Nanobody variants against S100-A4

Target, protein S100-A4 from Neognathae: MACPLEQALAVMVTTFHKYSGKEGDKYKLSKAELKELLNKELPIFGSKQMDEVEFKRLVNDLDHNKDSEVDFKEYACFLACITMGFNEFFKDGPTKQPRKK

Starting nanobody binder, numbered sequentially along the chain: QVQLQESGGGLVQAGGSLRLSCAASGTSFRILIEGWYRQAPGKEREFVATIDSESSILYADSVKGRFTISRDNAKNTVYLQMNSLKPEDTAVYYCAVLALIFEGSRRLETYWGQGTQVTVSS

All structures here are computer models, so every effect on binding is predicted rather than measured.

1. Q: Could Arg30→Gly/Leu108→Trp cost the binder some of its grip on the target? A: Yes, the predicted grip loosens greatly. In the starting design, Arg30 in CDR1 hydrogen-bonds to the target's Gln49 backbone and forms a salt bridge with its Glu54, while Leu108 in CDR3 rests against its Phe45 and Ile82. The variant cannot be placed reliably. Glycine removes the charge and tryptophan may crowd the leucine's site, so either could be responsible. The starting design stays.

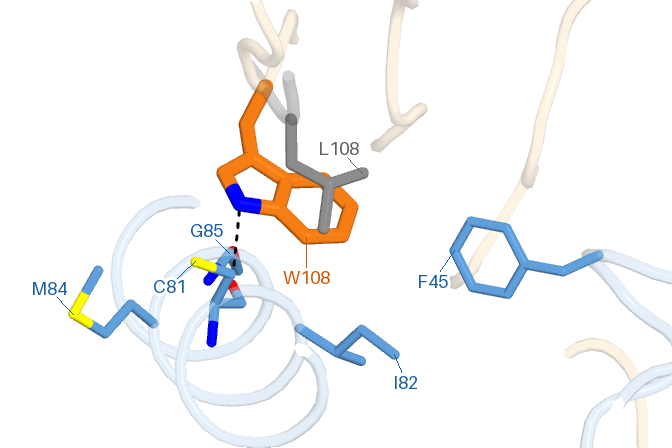
Leu108→Trp near target Phe45, Ile82 and Gly85, with the old side chain gray, the new one orange and target residues blue. Here and below, any dashes link polar atoms that lie close in one sampled model; the text counts only contacts that most of the models share.

2. Q: Would Ser56→Arg in CDR2 be a gain or a loss for binding? A: A predicted gain. Serine has no consistent contact, and arginine only grazes the target's Ile44. That isoleucine now meets the binder's Leu32 and Ile33 and loses touch with the binder's Glu54, so the benefit may come indirectly, from better hydrophobic packing nearby. This becomes the best design so far.

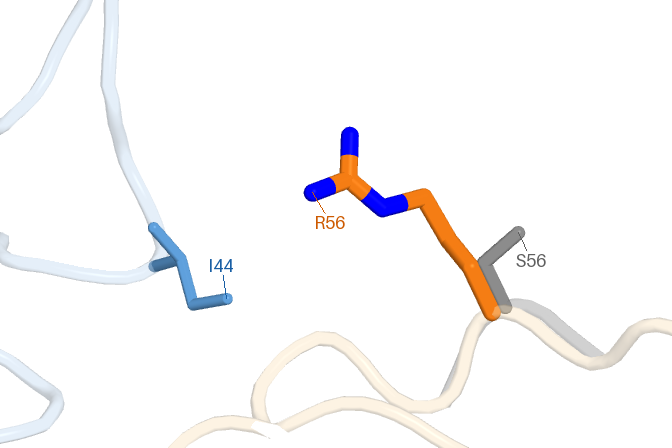
Ser56→Arg beside target Ile44.

3. Q: Quick sanity check on Arg30→Leu/Glu54→His/Val97→Ser/Leu100→Ile in the binder: gain, loss, or wash? A: Loss, as modeled. Leu30 touches the target's Met50 but gives up arginine's salt bridge and hydrogen bond. His54 in CDR2 stays against target Pro43 without bonding to Gln49. In CDR3, position 97 still brushes target Phe89 and position 100 still meets Phe45. The missing polar contacts may matter, but no change is isolated, and none is kept.

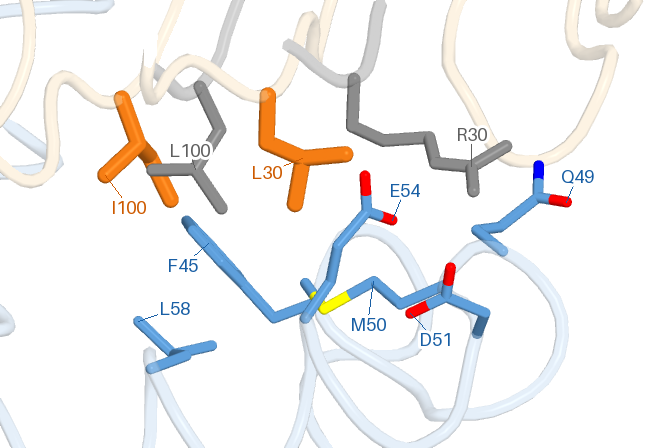
Arg30→Leu and Leu100→Ile among target Phe45, Gln49, Met50 and Glu54.

4. Q: What does the binder's Glu54→Thr/Leu98→Gln do to affinity? A: It lowers predicted affinity. Thr54 keeps contact with target Pro43 but loses the hydrogen bond to Gln49. In CDR3, Leu98 lies against target Gly85, Phe86 and Phe89; glutamine retains the aromatic contacts and bonds to the Gly85 backbone, while the binder's Leu100 leaves target Phe45. A polar amide may suit this oily patch poorly. Both changes are dropped.

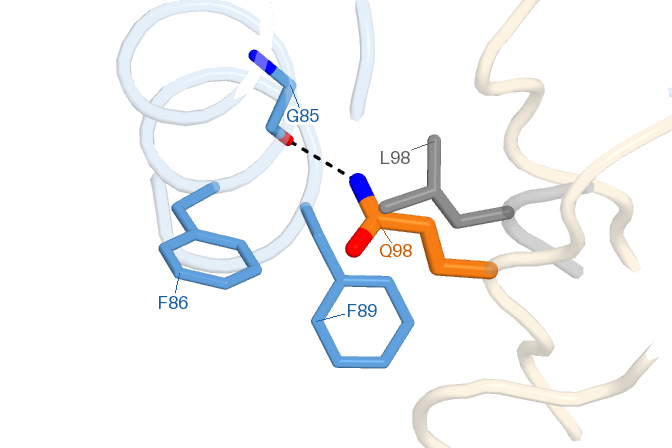
Leu98→Gln with target Gly85, Phe86 and Phe89.

5. Q: Could Arg30→Ser/Ile33→Val/Leu100→Phe/Leu108→Arg weaken the binder's hold? A: Yes, the computed hold weakens sharply, and no dependable binding arrangement emerges. Besides removing Arg30's salt bridge, the variant shortens Ile33 in CDR1, which contacts target Ile44, Phe86, Phe89 and Phe90. It also puts a bulky ring and a charge where leucines meet target Phe45. Any of these could hurt, and the variant is set aside.

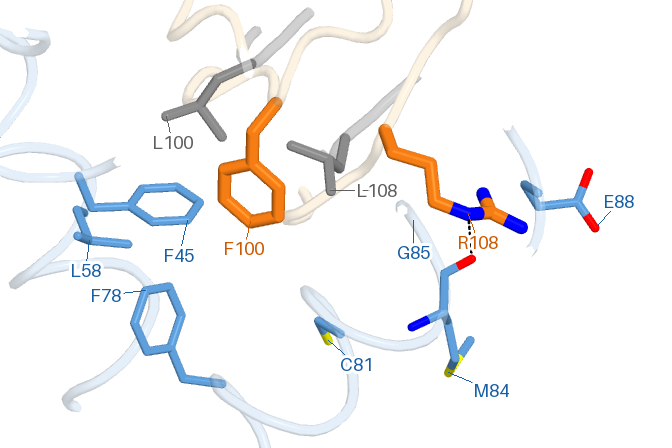
Leu108→Arg and Leu100→Phe near target Phe45, Phe78, Cys81 and Gly85.

6. Q: Would Ile33→Ala/Thr110→Ile be a gain or a loss for the binder? A: A large predicted loss. Alanine probably cannot fill Ile33's place among the target's phenylalanines, and the replacement of Thr110 in CDR3 alters another contact with target Phe89. With the variant's position uncertain, the new contacts are unknown. Neither change is carried forward.

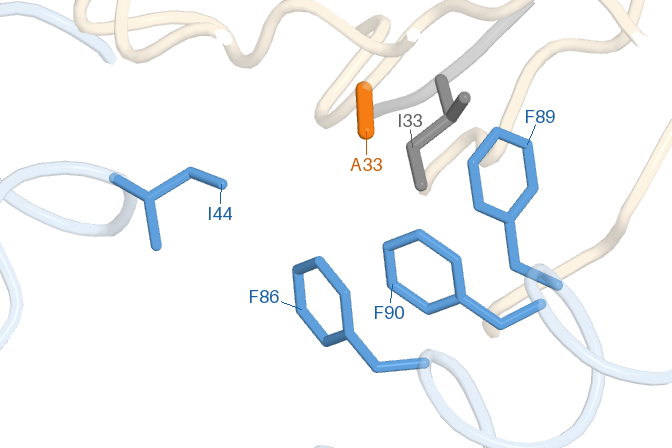
Ile33→Ala facing target Ile44, Phe86, Phe89 and Phe90.

7. Q: Quick check on the binder's Ser53→Phe/Arg106→His: gain, loss, or wash? A: A modeled loss. Phe53 in CDR2 touches target Pro43, Ile44 and Gln49 but loses serine's hydrogen bonds to the Ile44 backbone and Gln49. In CDR3, Arg106 leans on target Asp61; histidine bonds to it and to the target's Glu54 backbone, and meets its Arg57 and Leu58. However, the binder shifts, and its Arg30, Leu32 and Ile33 lose packing contacts, which may outweigh the additions. The variant is dropped.

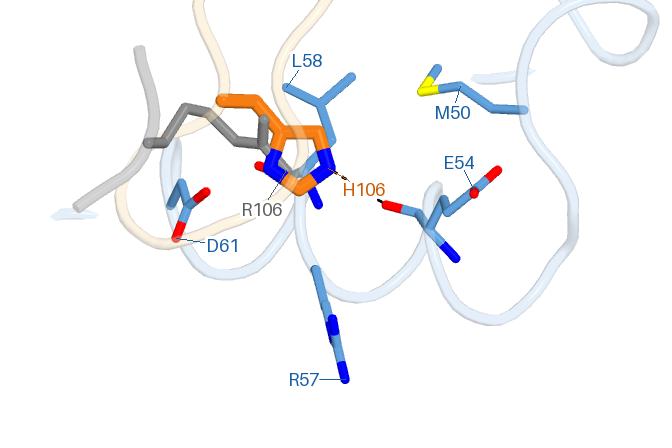
Arg106→His with target Glu54, Arg57, Leu58 and Asp61.

8. Q: What does Leu58→Met in the binder's CDR2 do to affinity? A: It leaves predicted affinity about the same. Leucine touches the target's Pro94, whereas methionine touches its Phe90, apparently an even trade of hydrophobic contacts. The binder keeps Leu58.

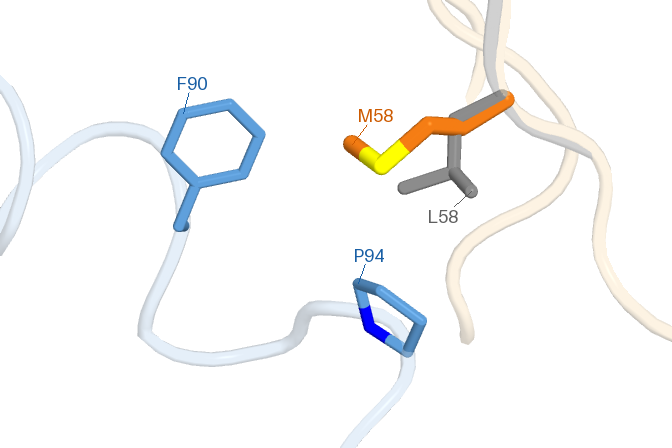
Leu58→Met near target Phe90 and Pro94.

9. Q: Could Ile33→Ser/Thr110→Tyr cost the binder some grip? A: Yes, the predicted grip loosens greatly, and the model finds no trustworthy placement. Serine is small and polar for Ile33's hydrophobic surroundings, and tyrosine may be too large where Thr110 meets target Phe89. Valine, alanine and serine at position 33 all accompany large losses, suggesting that isoleucine's bulk matters, though each comes with other changes. The best design so far stands.

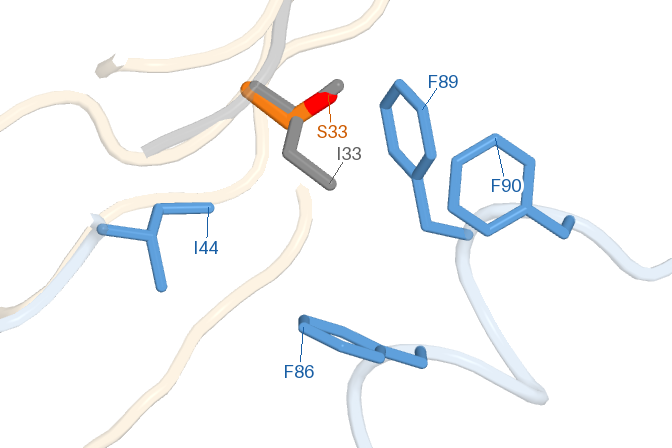
Ile33→Ser, overlaid on the earlier design's pose, with target Ile44, Phe86, Phe89 and Phe90.

10. Q: Would the binder's Ser53→Asp/Phe102→Asn be a gain or a loss? A: A large computed loss, with no reliable model of the complex. Aspartate puts a charge where serine bonds to the target's Ile44 backbone. Asparagine removes the CDR3 ring that lies along target Met50, Glu54 and Arg57. Either could disrupt the fit, and neither is kept.

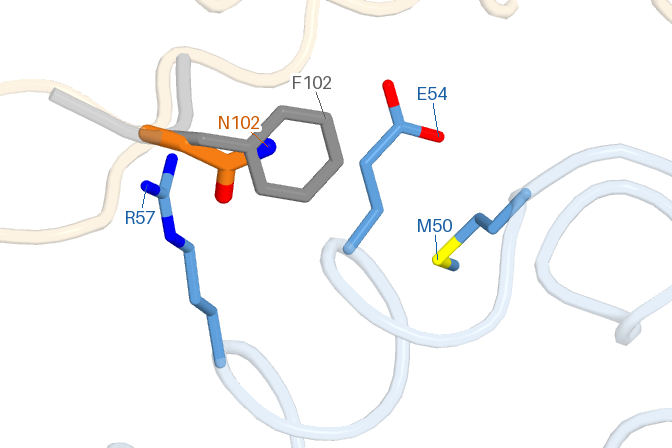
Phe102→Asn, overlaid on the earlier design's pose, with target Met50, Glu54 and Arg57.

11. Q: Sanity check on Phe29→Ser in CDR1: gain, loss, or wash? A: A predicted wash. Phenylalanine only skims the target's Glu54, and serine makes no lasting contact, so the ring probably contributes little to the interface. Phe29 stays.

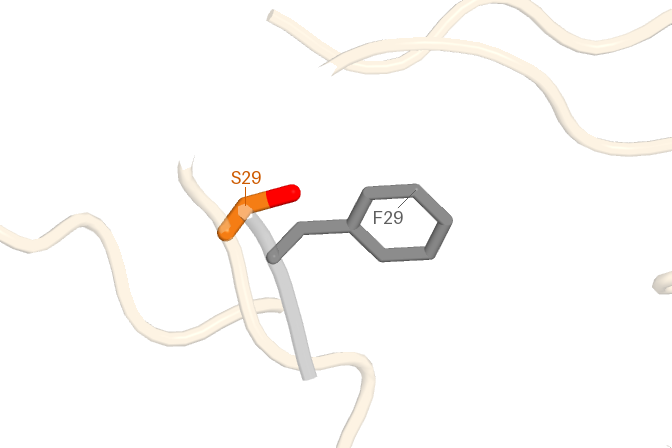
Phe29→Ser, with no target residue close enough to draw.

12. Q: What does the binder's Glu54→Val/Arg106→Phe do to affinity? A: It raises predicted affinity. Val54 stays against target Pro43 without the hydrogen bond to Gln49, so that bond appears dispensable. Phe106 reaches beyond target Asp61 to Leu58 and Phe78, and its backbone bonds to Asp61. The binder's Arg30 adds a salt bridge to target Asp51, and Phe102 swaps packing against target Arg57 for a backbone hydrogen bond. Burying the new ring plausibly helps, though valine may share the credit. This is now the best design so far.

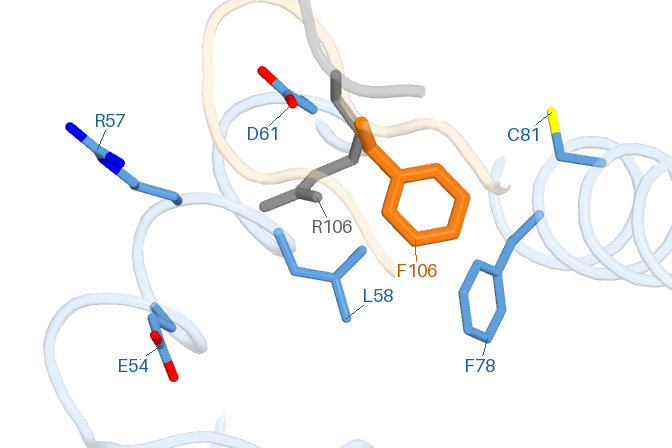
Arg106→Phe with target Leu58, Asp61, Phe78 and Cys81.

13. Q: Could Ser28→Gly/Ile57→Pro/Leu100→Met/Ser105→His loosen the binder's grip? A: No, the modeled grip tightens. Position 28 in CDR1 and position 57 in CDR2 have no regular target contact before or after. Met100 keeps leucine's contacts with target Phe45 and Met50. In CDR3, Ser105 scarcely reaches target Asp61, whereas histidine rests against it and forms a hydrogen bond. That bond may help, although the binder's Arg30 loses its bond to target Gln49 and no change is tested alone. All four enter the best design so far.

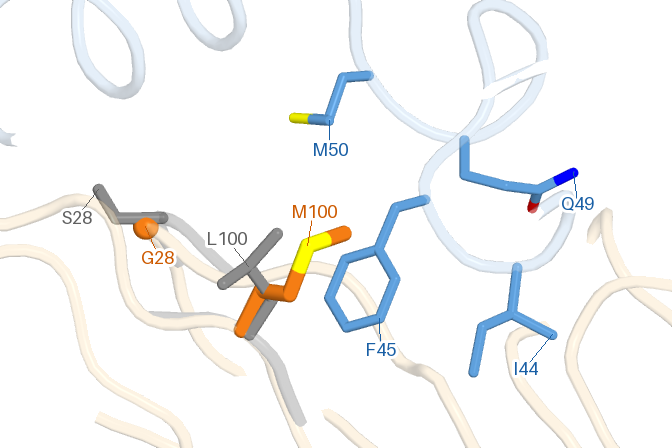
Leu100→Met and Ser28→Gly, shown with target Ile44, Phe45, Gln49 and Met50.

14. Q: Would Val54→Ala/Ala96→Pro be a gain or a loss for the binder? A: A predicted loss. Val54 now covers target Pro43 and Ile44, while alanine leaves both and only brushes Gln49. Pro96 in CDR3 keeps alanine's contact with target Phe89. Lost hydrophobic contact is a plausible cause, as is proline's constraint on the backbone. Both changes are discarded.

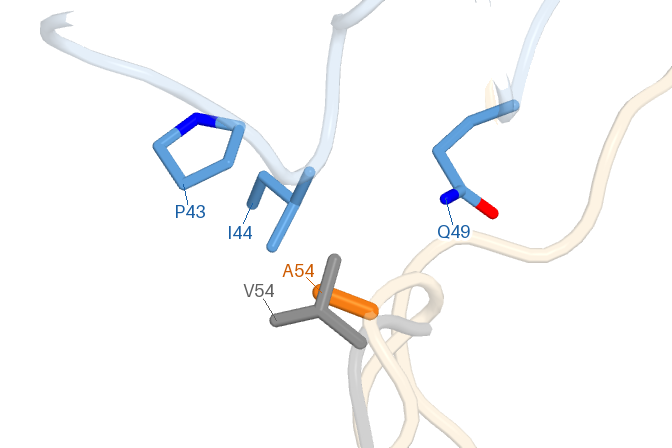
Val54→Ala near target Pro43, Ile44 and Gln49.

15. Q: Quick check on the binder's Leu58→Met in this newer background: gain, loss, or wash? A: A wash, as computed. Methionine gives up leucine's contact with target Pro94 and this time finds no stable partner, suggesting that the contact counts for little. Leu58 remains.

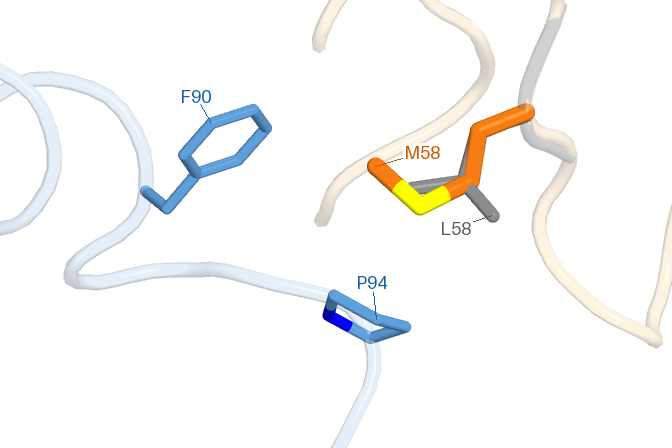
Leu58→Met shown with target Phe90 and Pro94.

16. Q: What does the binder's Ser53→Gln do to affinity? A: It lowers predicted affinity. Glutamine still touches target Gln49 but loses the hydrogen bond to the Ile44 backbone. This lone change suggests that a short hydroxyl side chain suits the spot, consistent with the losses in the phenylalanine and aspartate variants. Ser53 is retained.

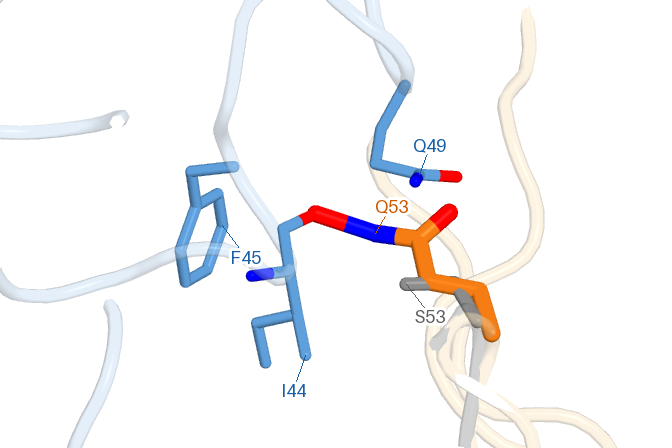
Ser53→Gln with target Ile44, Phe45 and Gln49.

17. Q: Could Phe102→Tyr/Arg107→Ser cost the binder some of its hold? A: Yes, the predicted hold weakens. Tyr102 hydrogen-bonds to target Glu54 and engages Arg57 but leaves Met50. In CDR3, Ser107 loses arginine's faint contact with target Cys81. The binder's Arg30 salt bridge to target Asp51 and His105 bond to target Asp61 also disappear, so the new bonds may come at the expense of better ones. The variant is not kept.

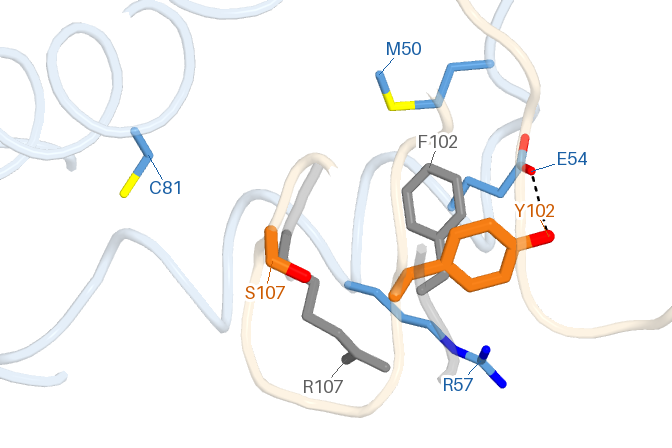
Phe102→Tyr and Arg107→Ser with target Met50, Glu54, Arg57 and Cys81.

The best design overall is variant 13, carrying Ser28→Gly/Glu54→Val/Ser56→Arg/Ile57→Pro/Leu100→Met/Ser105→His/Arg106→Phe. It is predicted to bind far better than the start, with moderate confidence in the modeled interface.

Final sequence: QVQLQESGGGLVQAGGSLRLSCAASGTGFRILIEGWYRQAPGKEREFVATIDSVSRPLYADSVKGRFTISRDNAKNTVYLQMNSLKPEDTAVYYCAVLAMIFEGHFRLETYWGQGTQVTVSS

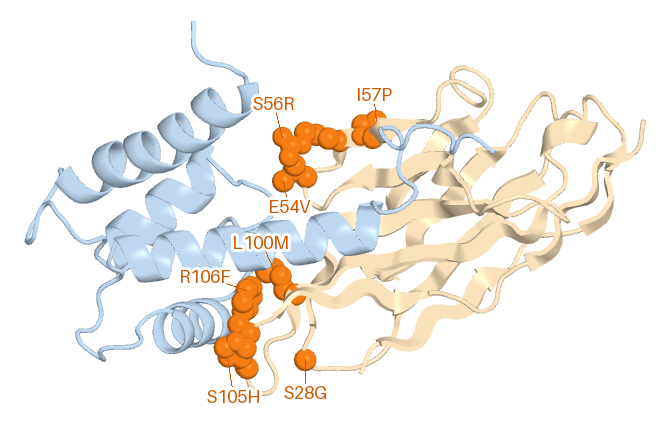
The final complex, with the target pale blue, the binder pale orange and side chains that differ from the start as orange spheres.

For this target, the predictions favor hydrophobic side chains of well-matched size. The binder's Ile33 and Leu98 cover the target's helical patch of Phe86, Phe89 and Phe90. Its Leu32, Val54, Met100, Phe102 and Leu108 cover the target's loop residues Pro43, Ile44, Phe45 and Met50, and its Phe106 reaches target Leu58 and Phe78. The favored polar partners are Arg30 for target Asp51 and Glu54, a small Ser53 for the target's Ile44 backbone, and His105 for target Asp61. Arg56 also helps in the models, apparently indirectly, while binder positions 29 and 58 tolerate the substitutions tried.

The predictions argue against shrinking the binder's Ile33, replacing Arg30 or Ser53, crowding positions 108 and 110, or making positions 98, 102 and 108 more polar. Of these cautions, only the one on Ser53 has support from a change tested alone.